# Recognition of HspQ by a nanobody

A helical tryptophan stood out on the surface of the bacterial heat shock protein HspQ, where the CDR3 loop of a designed nanobody lay against its broad indole ring.

Target: MDRSHNTKTIPASTDPAAPPQGVSGAAPLIAHARFRIGDTVRHRMFGFRGVVFDIDPVFANSEDWYEAIPAASRPARDQPFYHLFADNGESSYVAYVSQQNLVVDESGDPIDHPAIDALFEQQEDGSYELDPSRWH

Starting nanobody: QVKLQESGGGLVQPGESLTLSCAVSVRRLWYPPYGWYRQAPGKQREMVASIDLLRNTKYLDSVKGRFTVSRDNTKNTVKLQMNSLKPEDTAIYYCNAKQTIEYRLQDYWGQGTQVTVSS

Backbone model:
Amino acid sequence: MDRSHNTKTIPASTDPAAPPQGVSGAAPLIAHARFRIGDTVRHRMFGFRGVVFDIDPVFANSEDWYEAIPAASRPARDQPFYHLFADNGESSYVAYVSQQNLVVDESGDPIDHPAIDALFEQQEDGSYELDPSRWH
Amino acid sequence: QVKLQESGGGLVQPGESLTLSCAVSVRRLWYPPYGWYRQAPGKQREMVASIDLLRNTKYLDSVKGRFTVSRDNTKNTVKLQMNSLKPEDTAIYYCNAKQTIEYRLQDYWGQGTQVTVSS
């Protein structure tokens, strides 16, 4: 079995340095992550929008969930995946989306998810900061 | 890996109460909407109650006023208080959480717990 061909040298972008619990609430720094906790993003293909509340440096859900993604559209595991409080205009939900499928949401519209107001403080510049004291 | 585990089902008489509990096994911040669903033999699974992070709730009309859903985010548990039980409440009850992976809605389901209300 050729294990070295596909996965041996995941670049240092897979930084398992646990996001520091208790650090100011600033988004954890994940190598090669394009987005930070509190950023507003949109799915490039399906248009739903969300606020980032956690980041995995590589796919970290279960194998069952990975294999449930249709093979033709299954993303690479060795990229950041983002946990989102998401809204699609009809409902609010939690989403888990690969970096390759996210873009900055430039709409400026608020995102209608009840967790956002409960857990984040919106800043004067429109960005969101997670308040760790609220998510217990 | 997220895991949902129901408990609290059983056999009761009409008019009695039961409390169902769902323990949610998570390792990080995760606040999906949760739901309770039920399925009686030969029927479609139906949503009974749902609750979001802010504890806003929705109920099936036939249980409104009798059932109460609640959540404890510090213990990662969801409960369904079922009062004034009727034989038509007999079903397997399932705990549910929803997450979209990429663009596909995925459901987390528990194994279910049987509630039987004798006639």
């Amino acid at each position: 079995m050729d294990r070295s061909h596909n996965t041996k040298t995941i670049p240092a972008s897979t930084d398992p340095a646990a996001p520091p619990q208790g650090v100011s609430g600033a988004a954890p720094l994940i190598a090669h992550a394009r987005f930070r906790i509190g950023d507003t993003v949109r799915h490039r293909m399906f248009g739903f929008r969300g606020v980032v509340f956690d980041i995995d440096p590589v796919f970290a859900n279960s194998e069952d969930w990975y294999e449930a993604i249709p093979a033709a559209s299954r993303p690479a595991r060795d990229q950041p995946f983002y946990h989102l409080f998401a809204d699609n205009g009809e409902s609010s939900y939690v989403a888990y989306v690969s970096q390759q499928n996210l873009v900055v949401d430039e709409s400026g519209d608020p995102i209608d998810h009840p967790a956002i107001d409960a857990l984040f403080e919106q800043q004067e510049d429109g960005s969101y900061e997670l308040d760790p004291s609220r998510w217990h | 890996q997220v895991k949902l585990q129901e408990s609290g089902g059983g056999l009761v008489q009409p008019g009695e109460s039961l409390t169902l509990s769902c323990a949610v096994s998570v390792r990080r911040l995760w606040y999906p909407p949760y739901g309770w669903y039920r399925q009686a033999p030969g029927k479609q699974r139906e949503m009974v109650a749902s609750i979001d992070l802010l504890r806003n709730t929705k109920y099936l009309d036939s249980v409104k006023g009798r059932f109460t859903v609640s959540r404890d985010n510090t213990k990662n548990t969801v409960k369904l208080q079922m009062n004034s039980l009727k034989p038509e409440d007999t079903a397997i009850y399932y705990c549910n959480a929803k997450q979209t992976i990429e663009y596909r809605l995925q459901d987390y389901w528990g194994q279910g717990t049987q509630v039987t209300v004798s006639s």

All structures and changes in binding described here were predicted, not measured. Numbering is sequential along each chain and follows no antibody scheme. Replacements always belong to the binder, and the residues they touched to the target. The template is the best design at each stage.

At the outset, the binder's Ile101, Gln106 and Tyr108 met that tryptophan, Trp65, while its Thr100 and Glu102 paired backbone to backbone with the HspQ strand carrying Tyr96.

## CDR3 between strand and loop

The first mutant combined L29P, L53W and Q99Y. Leu29 had touched HspQ's Trp135, Leu53 its Ala115 and Leu119, and Gln99 its strand from Val94 to Tyr96. The replacements rendered the binder neither more nor less potent in prediction, and the template stood. The mutant could not be placed reliably, leaving the tie unexplained.

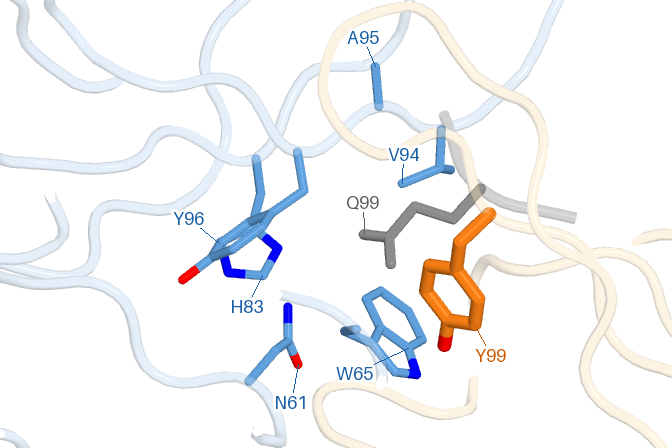
Q99Y beside HspQ's Val94, Ala95 and Tyr96, with the old side chain gray, the new orange and target residues blue. The close-ups each come from a single predicted structure, whose polar contacts are dashed; the discussion ignores those that don't recur across predictions.

R104F replaced an arginine resting on the target's Pro70. The computed binding verdict was strongly favorable, and this mutant became the template. Phe104 reached Ile69 and Ser73 as well, the binder shifted, and its Tyr31 gained a hydrogen bond to HspQ's Asp54. The largely nonpolar patch around Pro70 probably suited a ring better than a charge.

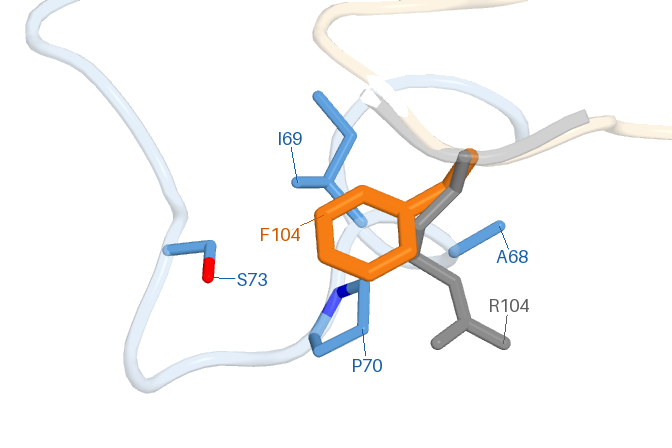
R104F beside HspQ's Ile69, Pro70 and Ser73.

Q99K altered a glutamine that now lay on the target's Trp65. The predicted binding call was a large loss, and the template stayed. No dependable binding geometry emerged to show why lysine failed in this setting.

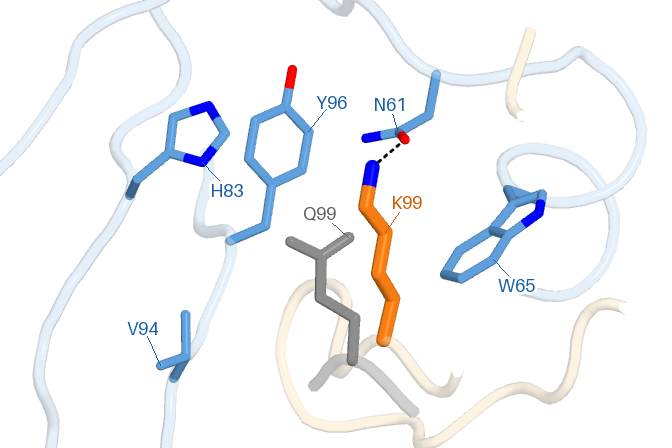
Q99K near HspQ's Asn61 and Trp65.

Q99G, Y103G and F104R changed the residues touching, respectively, HspQ's Trp65, its Phe46 and Phe48, and its Pro70 loop. Modelled affinity went down sharply, and the mutant was dropped. Its placement was uncertain, but undoing R104F plausibly contributed.

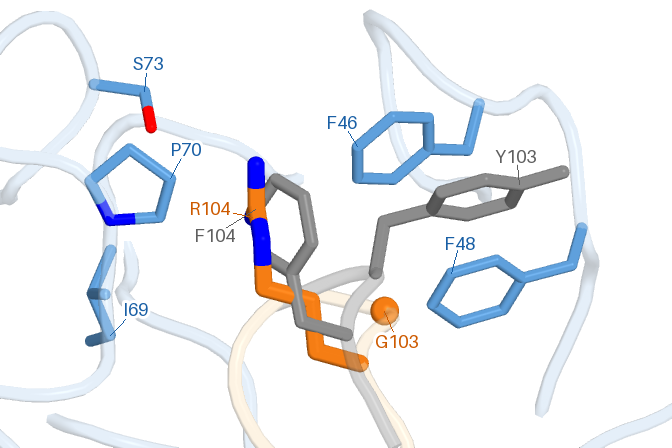
F104R and Y103G near HspQ's Phe46, Phe48 and Pro70.

## The sheet face and its neighbors

L29W, Y31F and Y103F came together. Leu29 had touched the target's Trp65, Tyr31 its Phe53, Asp54 and His83, and Tyr103 its Phe46 and Phe48. So edited, the binder was expected to bind less strongly and was set aside. Phe103 met His43 and Phe46, but Trp29 and Phe31 found no lasting partner. Losing the hydroxyl bond to Asp54 may have mattered.

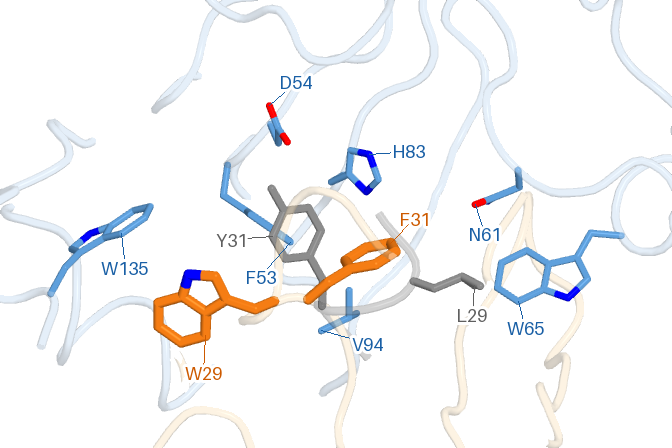
Y31F and L29W with HspQ's Phe53, Asp54 and Trp65.

In L29F, P32S and Q99K, the old leucine and glutamine had touched HspQ's Trp65, while the proline had no regular partner. The predicted effect on affinity was highly beneficial, and all three entered the template. Only Lys99 of the three held a contact, on Trp65, but the binder shifted and its Arg27 formed a salt bridge with the target's Asp56. Since Q99K alone had done badly, the CDR1 replacements probably helped, perhaps by reshaping their loop.

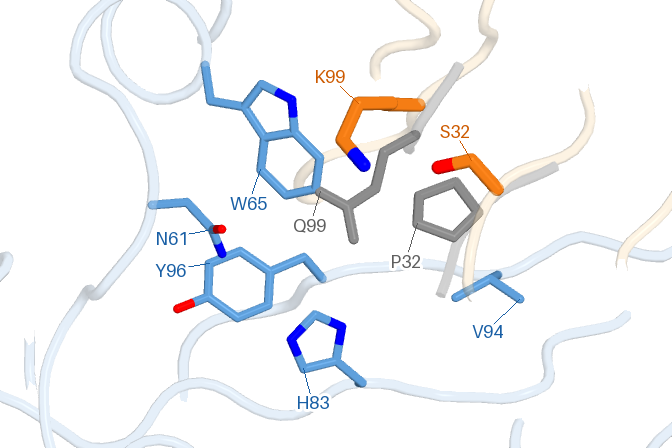
Q99K and P32S with HspQ's Asn61, Trp65 and His83.

L53M exchanged a leucine lying against the target's Phe85 and Ala115. It left predicted potency about the same and was not kept. Methionine retained only Phe85, apparently an adequate nonpolar substitute.

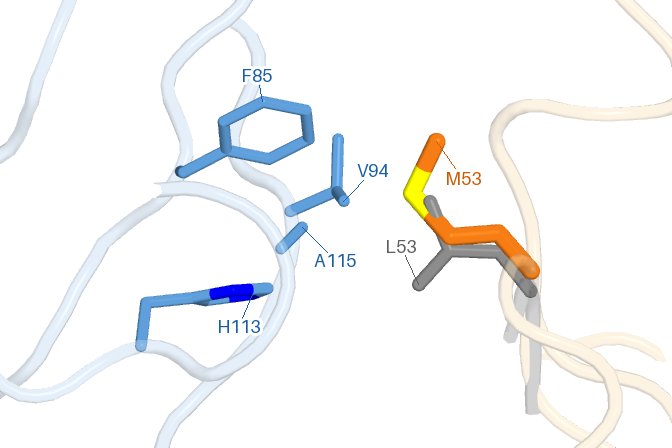
L53M near HspQ's Phe85 and Ala115.

The next mutant carried Y31M, K99L, Y103W and Y108N. Tyr31 had bonded to HspQ's Asp54, Lys99 had touched its Trp65, Tyr103 had met Phe46 and Phe48, and Tyr108 had grazed Asp64 and Trp65. The computed verdict was strongly unfavorable, and the template remained. All four new residues made contacts, but Met31 could not bond to Asp54, and the binder's Glu102 lost a hydrogen bond to His43. Added packing perhaps failed to repay these polar losses.

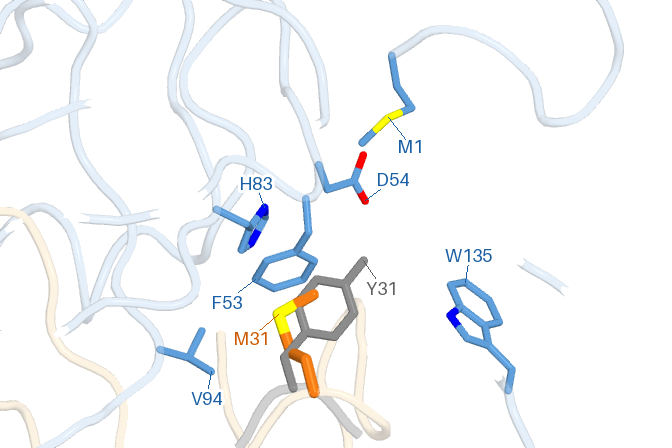
Y31M beside HspQ's Phe53, Asp54 and His83.

## Around the Trp65 helix

N56S and K98Q, at positions without stable contacts, accompanied Y103G and Q106I. Tyr103 had lain on the target's Phe46 and Phe48, and Gln106 on its Ala68. The predicted binding call was a gain, making this the template. Ile106 spanned Trp65, Ala68 and Ile69, and the binder's Val2 joined the helix at Asp64 and Trp65. Gln98 and Gly103 only brushed the target, and Ser56 stayed free. Nonpolar coverage of the helix was a likely cause, though no replacement was tested alone.

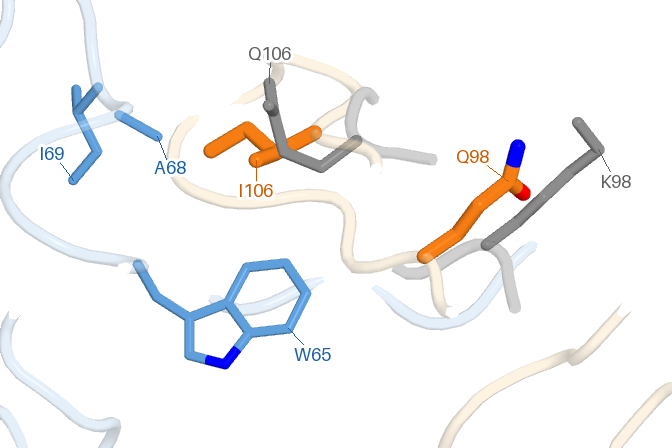
Q106I and K98Q beside HspQ's Trp65, Ala68 and Ile69.

Y31W, F104Y and I106P altered the partners of HspQ's Asp54, Pro70 loop and Trp65 helix, respectively. Modelled affinity went down steeply, and none was retained. Tyr104 gained a hydrogen bond to Ser73, but the binder moved, Trp31 lacked the Asp54 bond, and Pro106 missed Ile69. Those losses may have outweighed the new bond.

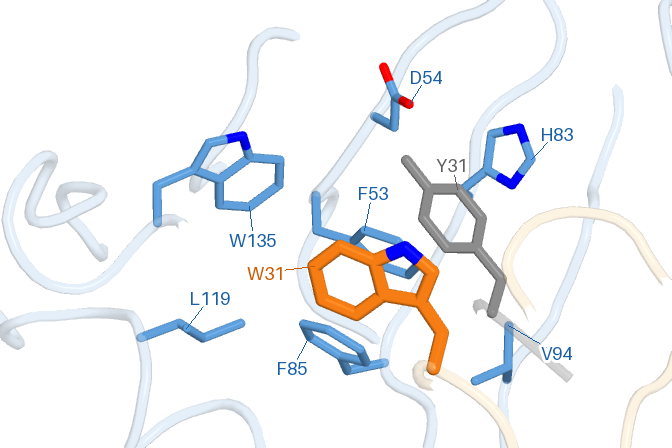
Y31W among HspQ's Phe53, Asp54, Phe85 and Leu119.

I101Q, F104Y and Y108G followed. Ile101 had nestled among the target's Trp65, Ile69 and Tyr96, with Phe104 on Phe46, Pro70 and Ser73, and Tyr108 on Trp65. This binder was expected to bind far less strongly and was discarded. Gln101 added hydrogen bonds to Asn61 and the Trp65 backbone, and Tyr104 to Ser73, while Gly108 scarcely reached Trp65. Burying polar groups means stripping away their water, a cost these bonds may not have repaid.

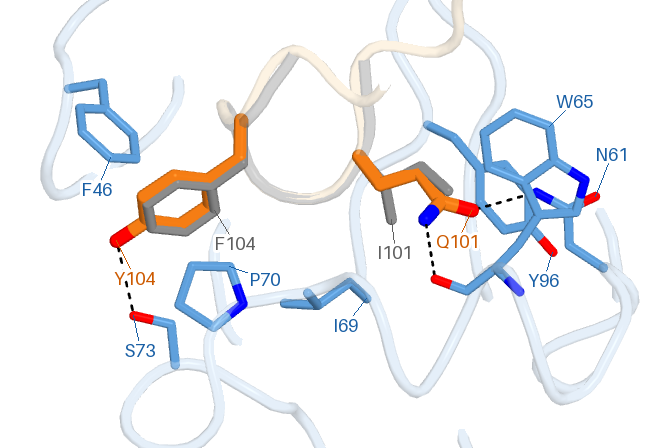
I101Q and F104Y with HspQ's Asn61, Trp65, Ser73 and Tyr96.

Y31F, K99R and I101V changed the tyrosine bonded to HspQ's Asp54, the lysine on its Asn61 and Trp65, and the isoleucine between its helix and strand. The predicted effect on affinity was severely detrimental, leaving the template in place. Arg99 bonded to Asn61, but Phe31 lost Asp54 and Val101 kept only Ile69. The missing hydroxyl and smaller aliphatic group were both plausible causes.

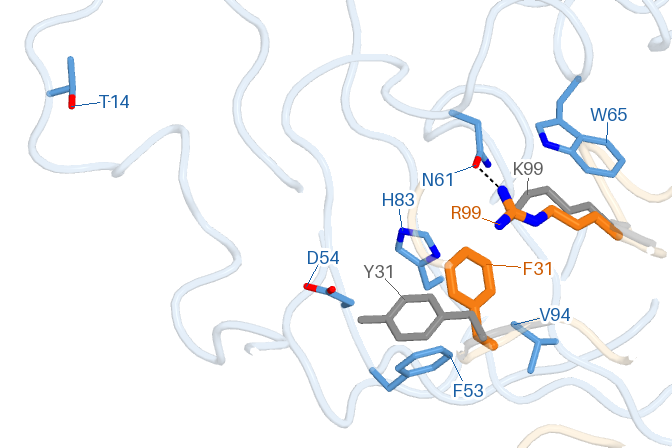
Y31F and K99R with HspQ's Asp54, Asn61 and Trp65.

## The strands and their acidic edge

Y31F and K99R were also combined with L53R. The old residues had touched, respectively, the target's Asp54 region, its Asn61 and Trp65, and its Phe85 and Val94. The set rendered the binder far less potent in prediction and was rejected. Arg53 found no settled contact and Phe31 again lacked the Asp54 bond, suggesting losses of both packing and polar anchoring.

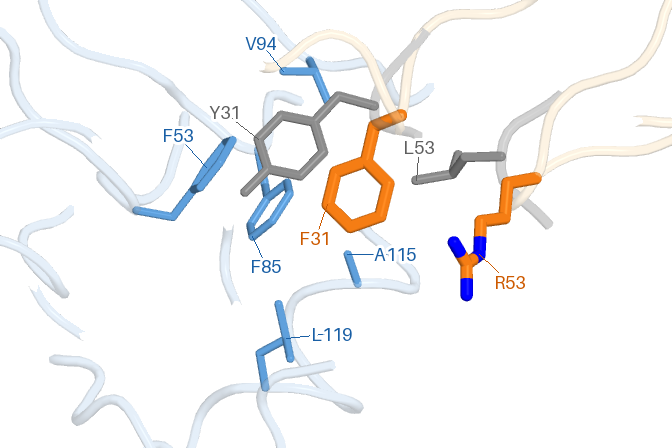
Y31F and L53R, with the designs superposed, near HspQ's Phe53, Phe85 and Val94.

T100Q, I101R, G103D and Y108R all lay in CDR3. Thr100 had touched HspQ's Tyr93 and Tyr96, Ile101 and Tyr108 had shared its Trp65, and Gly103 had skimmed Phe46 and Phe48. The computed verdict was strongly unfavorable, and the template stood. No trustworthy arrangement was found, though new charges facing largely nonpolar surfaces seemed a likely burden.

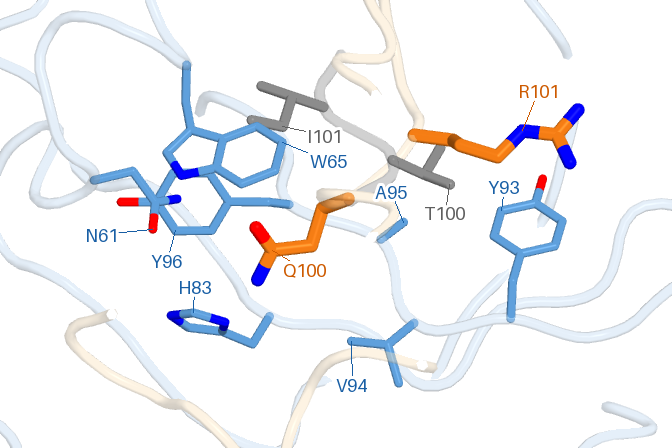
I101R and T100Q, with the designs superposed, near HspQ's Trp65, Tyr93 and Tyr96.

Another mutant joined V26N, R27S, R28K and Y108G. Arg27 and Arg28 had formed salt bridges with the target's Asp56 and Asp54, while Tyr108 and, faintly, Val26 had touched Trp65. The predicted binding call was a loss, so nothing was carried forward. Lys28 bridged both aspartates, but Asn26 and Ser27 were disengaged and Gly108 hardly met Trp65. One cation may not have replaced two, or the missing ring may have been responsible.

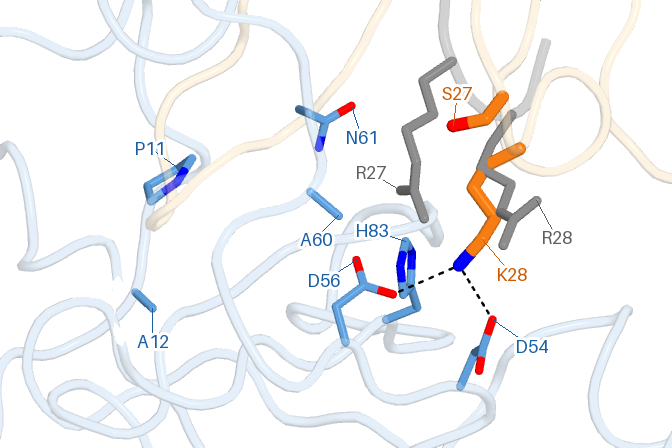
R28K and R27S near HspQ's Asp54, Asp56 and Ala60.

W30Y, I101T and E102F replaced a tryptophan without a steady partner, the isoleucine on HspQ's Trp65, and a glutamate hydrogen-bonded to its His43, Tyr96, Ser98 and Asn101. Modelled affinity went down greatly, and the template was kept. The complex was too uncertain to interpret, but phenylalanine could not have reproduced the glutamate's side-chain bonds.

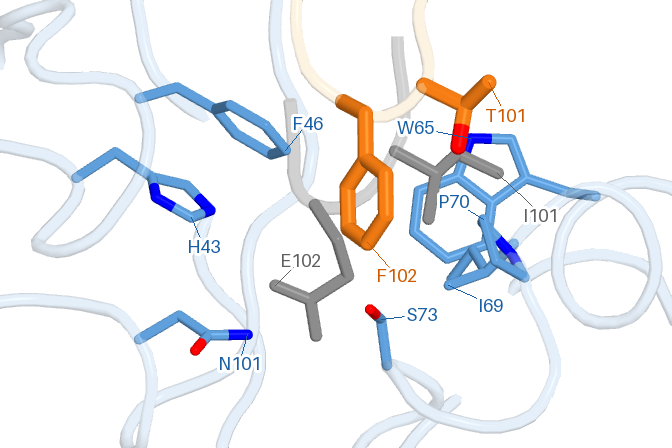
E102F and I101T with HspQ's His43, Trp65 and Asn101.

Y31K, L54F, A97S and F104W spanned all three loops. Tyr31 had bonded to the target's Asp54, Leu54 had touched Pro114 and Ala115, Ala97 had grazed Trp65, and Phe104 had covered Phe46, Pro70 and Ser73. The mutant was expected to bind much less strongly and was not adopted. Lys31 paired with Asp54, Phe54 moved to HspQ's Phe53, Phe85 and Leu119, and Trp104 lost Ser73. The binder's shift also rearranged its CDR1 salt bridges, possibly for a poorer overall fit.

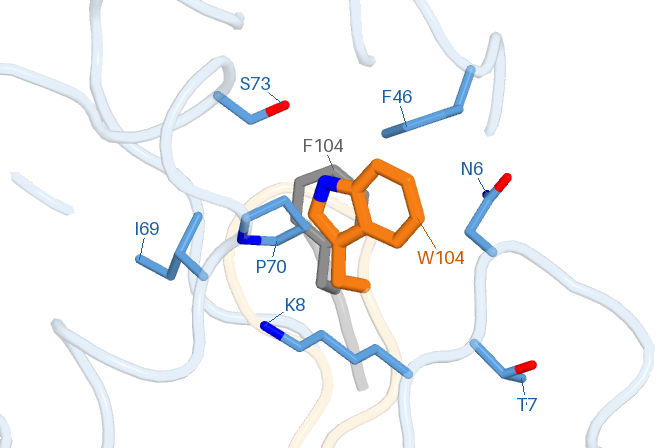
F104W, with the designs superposed, beside HspQ's Phe46, Pro70 and Ser73.

R28E, Y31E, K99L and I106L changed two partners of HspQ's Asp54 and two of its Trp65. The predicted effect on affinity was detrimental, and the template held. Glu31 bonded to His83 and Leu99 kept Trp65, but Glu28 sat close to Asp54 and Leu106 retained only Ala68. Charge repulsion and thinner helix coverage probably contributed.

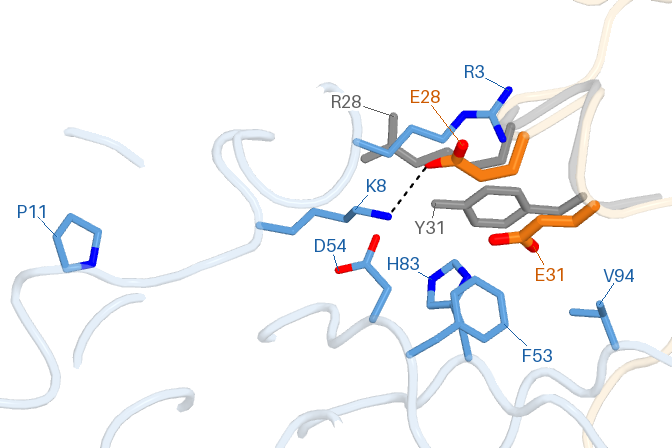
Y31E and R28E near HspQ's Phe53, Asp54 and His83.

## The whole interface

The best design carried L29F, P32S, N56S, K98Q, Q99K, Y103G, R104F and Q106I. It was predicted to bind far better than the starting nanobody, through a confidently modelled interface.

Its sequence: QVKLQESGGGLVQPGESLTLSCAVSVRRFWYSPYGWYRQAPGKQREMVASIDLLRSTKYLDSVKGRFTVSRDNTKNTVKLQMNSLKPEDTAIYYCNAQKTIEGFLIDYWGQGTQVTVSS

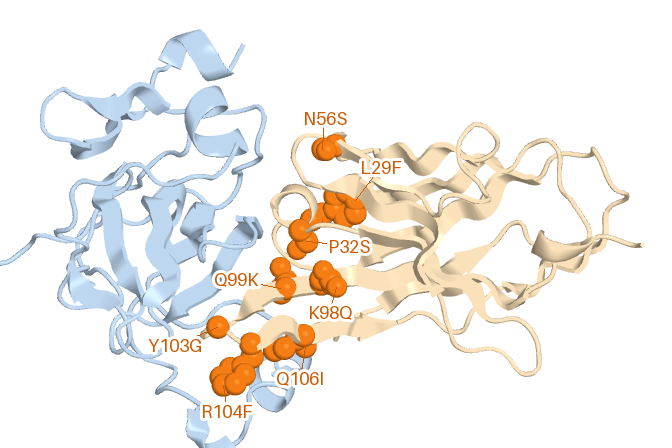
The final complex, with HspQ pale blue, the binder pale orange and side chains that differ from the start as orange spheres.

The predictions favored a CDR3 that paired its backbone with HspQ's Tyr96, offered Glu102 to the target's Ser98 and Asn101, and covered the neighboring nonpolar surfaces. Phenylalanine at binder position 104, against Pro70, was the only benefit isolated by a single replacement. Evidence from combined replacements supported Ile101, Ile106 and Tyr108 around the target's Trp65. The value of the binder's Lys99 depended on context, and its position 103 did not always need a ring.

In CDR1, the predictions favored Arg27 and Arg28 opposite HspQ's Asp56 and Asp54, and Tyr31 for both its ring and its hydroxyl. Every mutant lacking that tyrosine fared worse, although each carried other changes. In CDR2, leucine or methionine served at position 53. The changes to avoid appeared to be acids facing the aspartates, polar or smaller residues at binder position 101, and extra hydrogen bonds bought at the expense of nonpolar fit.